Interviewer: A tyrosine lies exposed on a strand of our target, the Rus Holliday junction resolvase from an uncultured Caudovirales phage, and a 66-residue minibinder is modelled against it.

The target sequence is: MTFMVQFPIDANPVPKGRPKFSKIGGFVRTYTPRKTSDYETIVRETAKQAMGPTEVLETPVAVYLYIRLPIPKSYPKKRLEACLRGLERPIKKPDIDNLAKSVLDGLNGVVYVDDGQIVSLHVTKVYSSAPGVDVLIKEELP

The starting binder is: QNLDEEYLAMLAVLMKDGSWRAAWALITRRRANRIRRAIEKGDLVPVTFADGTVRDVVIVEGELLN

This is the structural model for those sequences.
């Protein structure tokens, strides 16, 4: 029997930020922006609750993400309706790969040991009145 | 195509708060075809999920498991 879990992350999606560099006294260091790390904590805690007593997977997995982005508040009603109906799709930043990465990093050590275990990845982004990410992970056993 | 073959489908589900969410379910191709045809007519289709809940469905996309 193949393990499968699905759960929503009911927080505004946050894309993975590039590590920032600072140079003080001739030294270079990197750090993760605080907004990204706060979001990954939300992802991790949500995933931990969804896994319950199930131990972290060490097997190949498939991951499905349905990313619900907020509709800009400046849009007039006609454009808002088009977004809700899926007639207008989000084609500007944030980039879908960065949105996916922040979720996948948050799942490390909770659902799977490392995102290297992901053998297939399916990601969609849409506009929504209720921003978040719907997540499905399933084992891909031979 | 085998209409009784199940596959993993992504369903866009209308929630009580009026938002759309994704849910994944194992459904037959026969059921998926029926749902798709109803949606093409502009109907919302109630679908009973494995947990016994009934939810309106808007989008059917899928991956064949067999």
């Amino acid at each position: 029997m193949t393990f499968m879990v699905q759960f929503p992350i009911d927080a505004n999606p946050v894309p993975k930020g590039r590590p920032k560099f600072s140079k003080i006294g001739g030294f270079v260091r990197t750090y993760t922006p605080r907004k990204t790390s706060d979001y990954e904590t939300i992802v991790r805690e949500t995933a931990k609750q969804a896994m319950g007593p199930t131990e972290v997977l060490e097997t190949p997995v498939a991951v499905y993400l349905y990313i619900r982005l907020p509709i800009p508040k400046s849009y007039p009603k006609k454009r808002l309706e088009a977004c809700l109906r899926g007639l207008e799709r989000p084609i500007k930043k944030p980039d879908i790969d960065n949105l996916a990465k922040s979720v996948l990093d948050g799942l490390n050590g909770v659902v799977y040991v490392d995102d290297g275990q992901i053998v297939s990845l399916h990601v969609t982004k849409v506009y929504s009145s209720a921003p978040g990410v719907d997540v499905l992970i399933k084992e891909e056993l031979p | 195509q085998n209409l009784d073959e199940e596959y993993l489908a992504m369903l866009a589900v209308l929630m009580k708060d009026g938002s759309w969410r994704a849910a994944w379910a194992l459904i037959t191709r026969r059921r998926a075809n029926r749902i798709r045809r109803a949606i093409e007519k502009g109907d919302l289709v109630p679908v009973t999920f494995a947990d016994g809940t009934v939810r309106d469905v808007v989008i059917v996309e899928g991956e064949l498991l067999n």

How do they meet?

Designer: That tyrosine is Y66. The binder's first two strands cover it and nearby target residues, including Y64 and L136, and the second strand makes backbone hydrogen bonds to the target's Q6 and D134. All structures and binding effects here are computed, and would take experiments to confirm.

Interviewer: Call the best design so far the reference, beginning with this one. The binder's R21, on the second strand, forms a salt bridge with target D10 and lies against target R68 despite their like charges. Is R21E neutral for binding?

Designer: No, it's predicted to be detrimental. The mutant has no reliable placement on the target. Glutamate might suit R68, but it probably turns the attraction to D10 into repulsion.

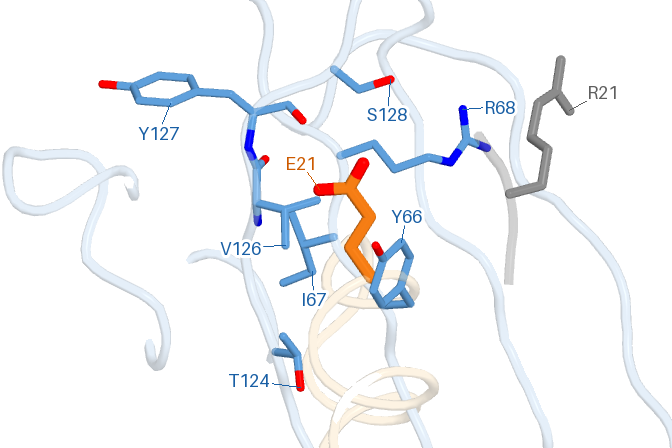
R21E is laid onto the reference pose near target Y66 and R68, with the old side chain gray, the new one orange and target residues blue. These views use one predicted model apiece and draw its polar contacts as dashes; the text follows the consensus of the predictions, so the two can differ.

Interviewer: On the binder's first strand, L8 rests against target Y64, L136 and K138. Does L8Q lose or gain affinity?

Designer: It's expected to lose affinity, and no convincing bound arrangement emerges. A polar amide is presumably a poor replacement for leucine on this largely hydrophobic patch.

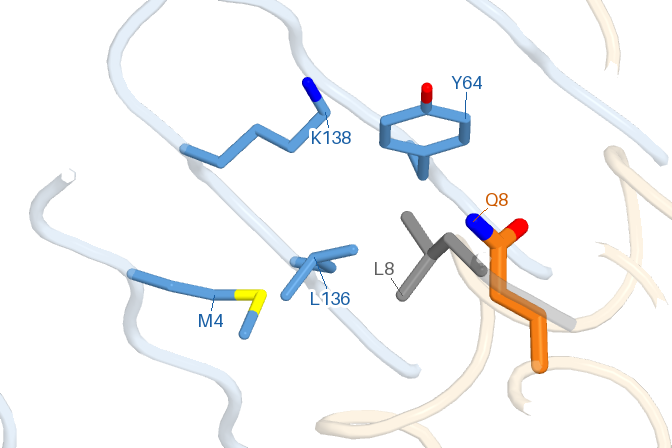
L8Q is laid onto the reference pose beside target M4, Y64, L136 and K138.

Interviewer: The binder's W24, on the second strand, makes the backbone hydrogen bond to target Q6 and contacts Q6, Y64, D134, V135 and L136. Rate W24L as positive, negative or null for affinity.

Designer: Negative, by prediction, with the binding position left uncertain. Leucine is hydrophobic too, but it probably cannot span the surface that tryptophan's broad rings cover.

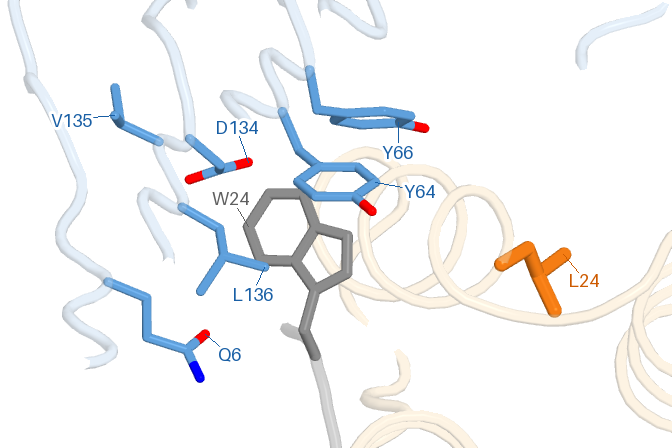
W24L is laid onto the reference pose among target Q6, Y64, D134, V135 and L136.

Interviewer: E63, on the binder's fifth strand, only grazes target H122. Is E63R a neutral substitution?

Designer: Yes, neutral as modelled, so the reference stays. The arginine finds no lasting partner, which may be why reversing the charge matters so little.

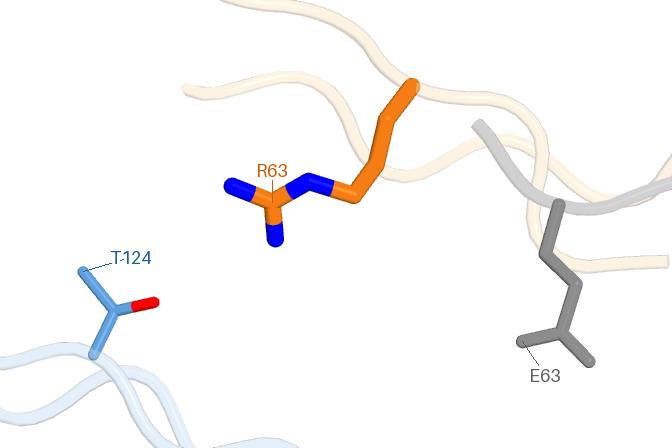
E63R is shown near target T124, with the reference laid onto the mutant's pose.

Interviewer: E63N replaces that same glutamate with an uncharged amide. Is affinity lost or gained?

Designer: Neither is predicted. The asparagine has no stable target contact. Binder R21 picks up a salt bridge to target D134, but with no evident benefit, and E63 stays.

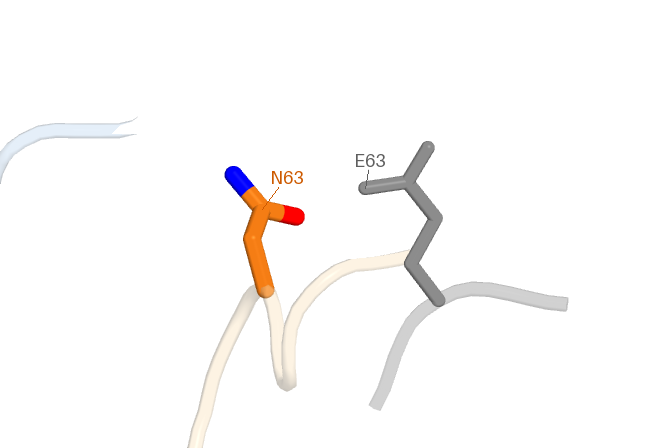
E63N is shown with the reference laid onto the mutant's pose and no target residue close enough to draw.

Interviewer: A12, on the binder's first strand, has no consistent contact with the target. How do you rate A12I?

Designer: Positive in the predictions, and it becomes the reference. Isoleucine reaches target Y66, although binder L8 loses touch with target K138. The larger side chain probably helps by covering the aromatic ring, and its branched shape also suits a strand.

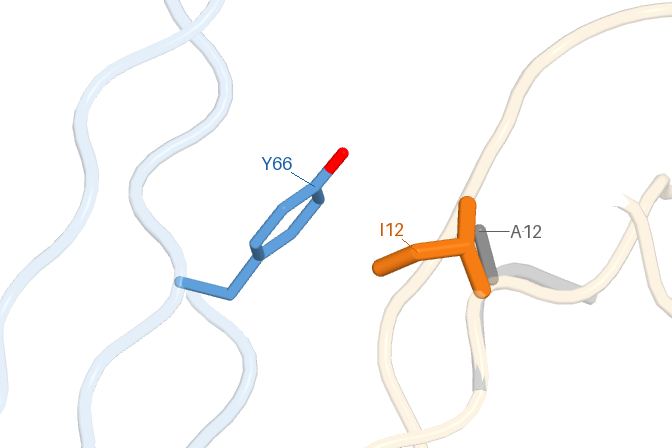
A12I is shown beside target Y66.

Interviewer: The binder's S19, on the second strand, brushes target S128, S129 and A130. Is S19E neutral?

Designer: No, it's predicted to be strongly detrimental, with no dependable pose. A longer, charged side chain may be hard to accommodate there, though there are no contacts to confirm that.

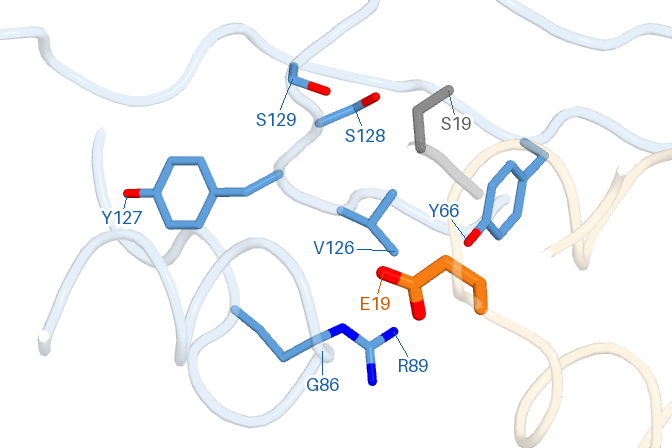
S19E is laid onto the reference pose near target R89, S128 and S129.

Interviewer: A50, in a binder loop, sits against target M4 and Q6. Does A50S lose or gain affinity?

Designer: Neither, as computed, so alanine stays. Serine keeps no steady hold on the target, which suggests that alanine's contacts contribute little.

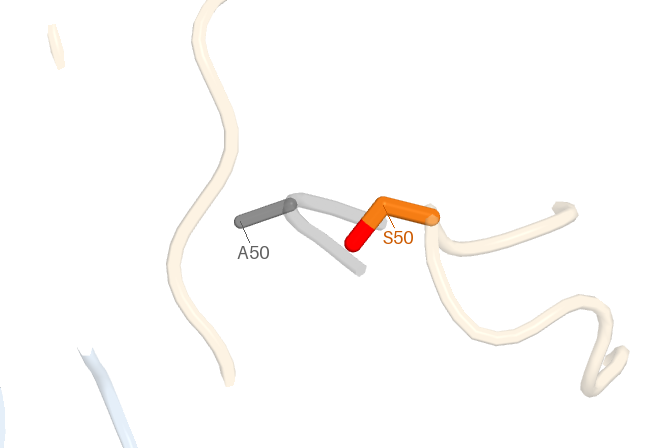
A50S is shown with the reference laid onto the mutant's pose and no target residue in drawing range.

Interviewer: On the binder's second strand, A22 nestles against target Y66 and D134, with a backbone hydrogen bond to D134. Positive, negative or null for A22M?

Designer: Negative, by a large predicted margin. Methionine keeps the hydrogen bond and the Y66 contact but stops packing against D134, and binder I12 comes off Y66. New contacts from binder L8 to target M4 and K138, and from binder M10 to target Y64, don't compensate. I infer that the space suits a small side chain.

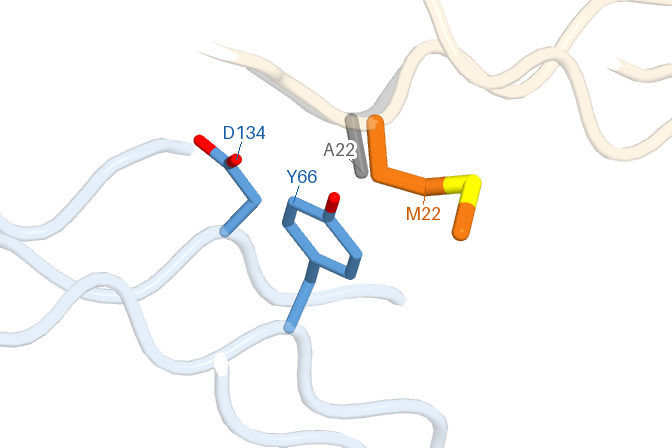
A22M is shown with target Y66 and D134.

Interviewer: The binder's loop residue D51 just skims target Q6. Is D51N neutral for binding?

Designer: Yes, it's expected to be neutral, and it isn't kept. Asparagine makes no persistent contact, while binder L8 regains target K138. The charge here seems unimportant.

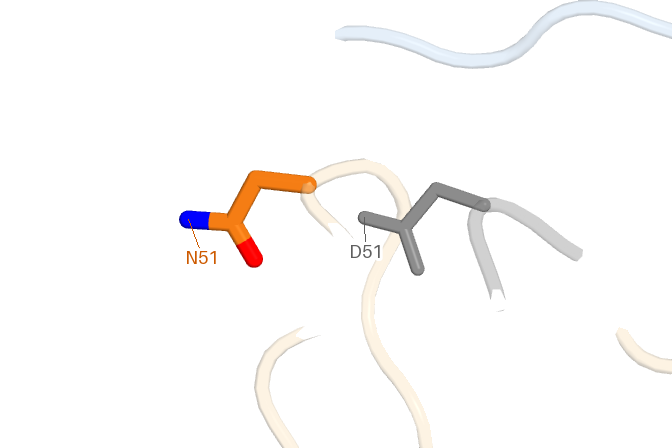
D51N is shown with the reference laid onto the mutant's pose and no target residue near enough to draw.

Interviewer: F49, on the binder's third strand, also touches target Q6 only lightly. Does F49N lose or gain?

Designer: It loses predicted affinity. Asparagine has no steady target contact, and binder L8 adds contacts with target M4 and K138, so the interface doesn't explain the loss. Phenylalanine may support the binder's own fold.

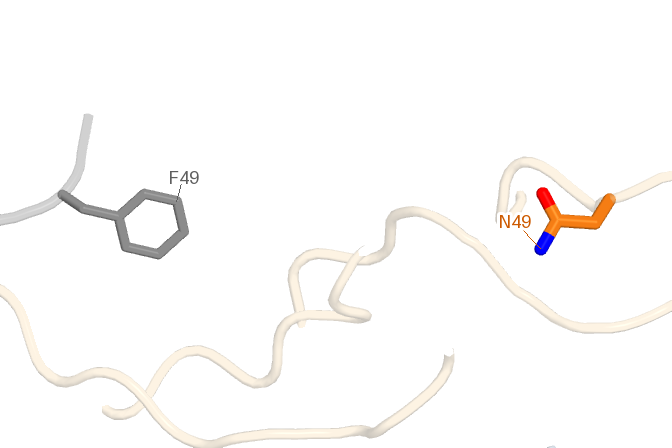
F49N is shown without target residues, with the reference laid onto the mutant's pose.

Interviewer: A23, on the binder's second strand, makes a glancing contact with target Q6. What is your rating for A23V?

Designer: Positive, as modelled, and it joins A12I in the reference. Valine still only grazes Q6, so contacts offer no explanation. Its preference for strands may steady the backbone between binder A22 and W24, which both hydrogen-bond to the target.

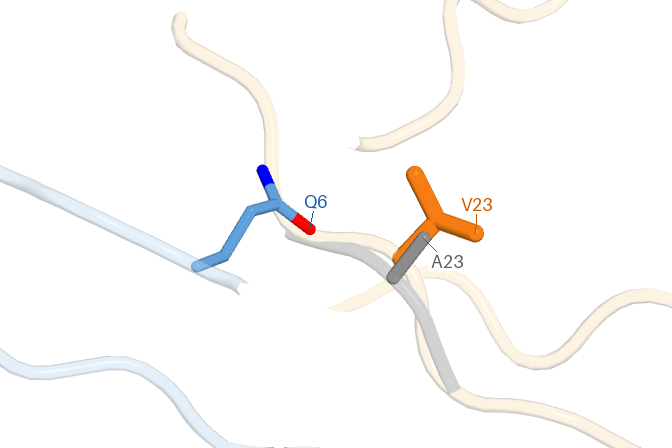
A23V is shown beside target Q6.

Interviewer: With V23 in place, binder S19 still brushes target S128, S129 and A130. Is S19E neutral in this background?

Designer: No, it's again predicted to be detrimental, though less severely. This time the glutamate settles against A130. That contact may not repay the cost of drawing a charge partly out of water.

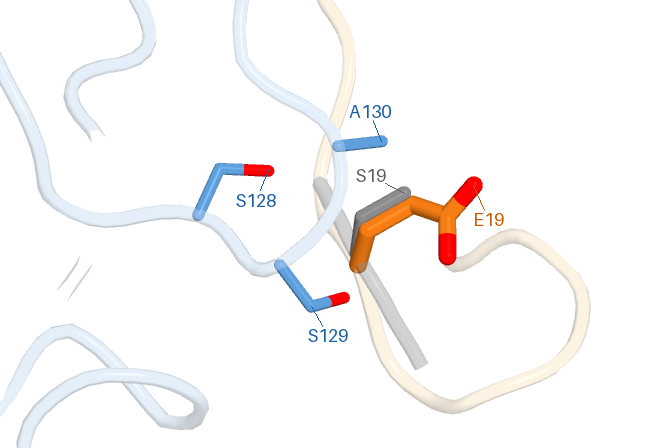
S19E is shown with target S128, S129 and A130.

Interviewer: Next door, binder G18 lightly touches target L84 and S129. Does G18I lose or gain affinity?

Designer: It's predicted to lose a great deal, and the mutant cannot be placed with confidence. Isoleucine may not fit, or the backbone may need a shape that glycine adopts more easily.

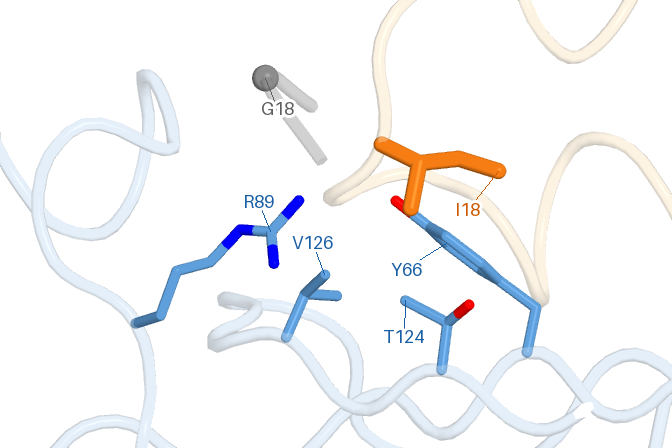
G18I is laid onto the reference pose near target Y66, R89, T124 and V126.

Interviewer: In this reference, binder R21 pairs with target D10, lies near R68 and leans on D134. How would you rate R21T?

Designer: Negative, according to the prediction. Threonine hydrogen-bonds to D134, but that apparently doesn't replace the salt bridge to D10.

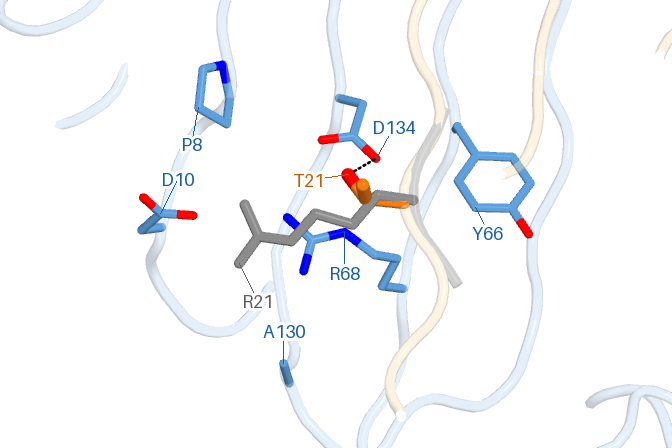
R21T is shown among target D10, Y66, R68 and D134.

Interviewer: In the binder's loop, A50 now rests on target Q6 alone. Is A50P neutral?

Designer: No, it's predicted to be beneficial, and it enters the reference. Proline contacts the target's Q6, F7 and P8. Its ring offers more nonpolar surface than alanine or serine, and may also stiffen the loop.

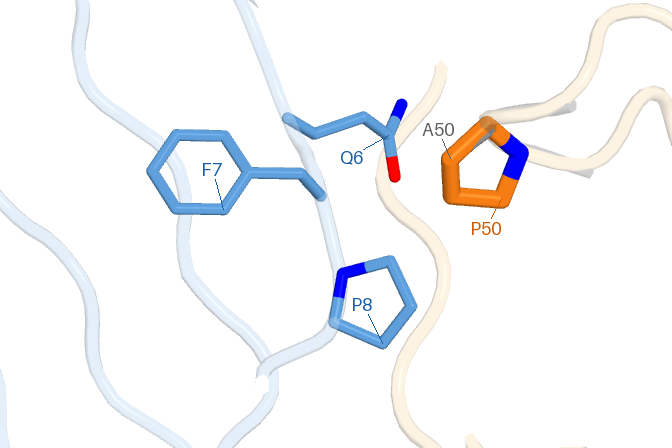
A50P is shown with target Q6, F7 and P8.

Interviewer: Binder R21 keeps its salt bridge to target D10 and now lies against the like-charged R68. Does R21V lose or gain?

Designer: It's computed to lose affinity. Valine still touches R68, but the salt bridge is gone, and binder P50 loses target F7. Glutamate, threonine and valine all lack a long, positive side chain, which points to the D10 pairing as what matters.

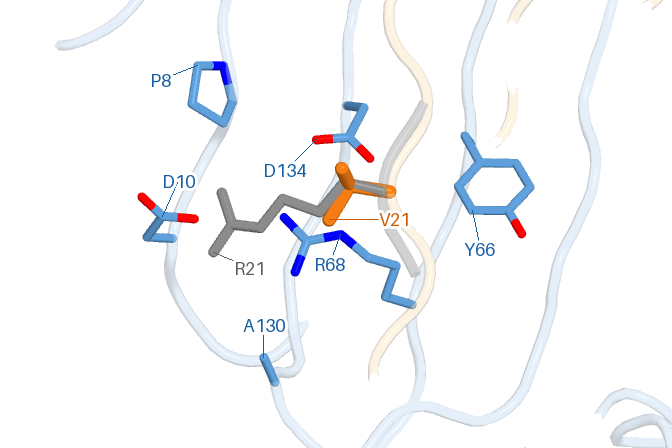
R21V is shown among target P8, D10, R68 and D134.

Interviewer: G62, on the binder's fifth strand, has no regular contact with the target. Is G62L positive, negative or null?

Designer: Positive, by prediction, so it is carried forward. Leucine makes no regular contact either, leaving the gain unexplained by the interface. Replacing a flexible glycine may stabilize the strand.

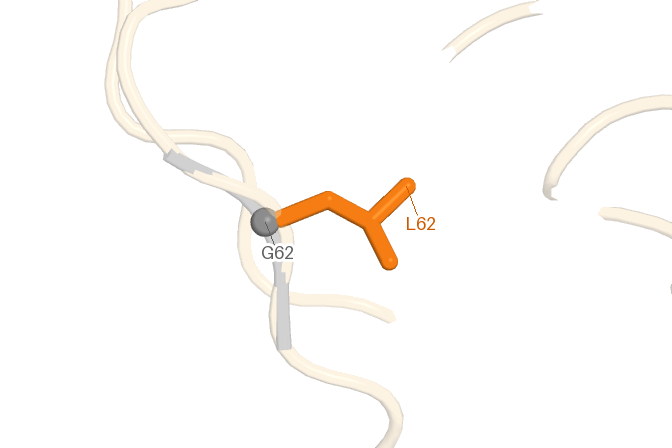
G62L is shown with no target residue close enough to draw.

Interviewer: Which design is best overall?

Designer: The A12I/A23V/A50P/G62L mutant. It is predicted to bind far better than the start, with a confidently modelled interface.

Its sequence is: QNLDEEYLAMLIVLMKDGSWRAVWALITRRRANRIRRAIEKGDLVPVTFPDGTVRDVVIVELELLN

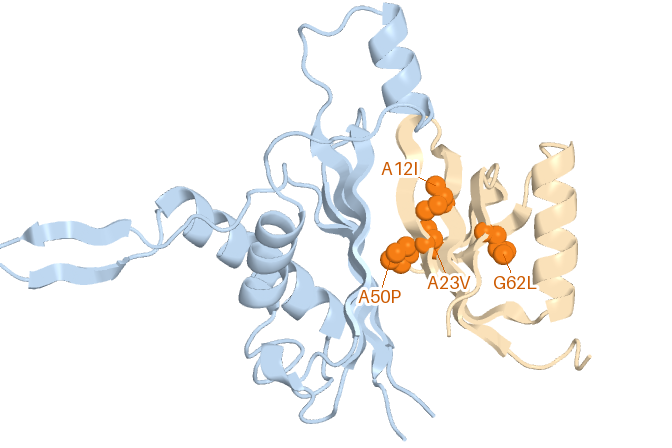
The whole final complex has the target in pale blue and the binder in pale orange, with the A12I/A23V/A50P/G62L side chains as orange spheres.

Interviewer: What does this target want from a binder?

Designer: The predictions favor a strand whose backbone hydrogen-bonds to target Q6 and D134. It carries arginine at 21 to pair with target D10, a small alanine at 22 against target Y66, and tryptophan at 24 across target Y64 and L136. Around it they favor nonpolar side chains: leucine at 8 on target M4, Y64 and L136, isoleucine at 12 on Y66, and proline at 50 on target Q6, F7 and P8. Valine at 23 and leucine at 62 also help, perhaps through the binder's fold, while its positions 51 and 63 tolerate the charge changes tried.

The binder substitutions they disfavor add bulk at 18 or 22, put glutamate at 19, remove the positive charge at 21, shrink the aromatic side chain at 24, or bring a polar amide to 8 or 49.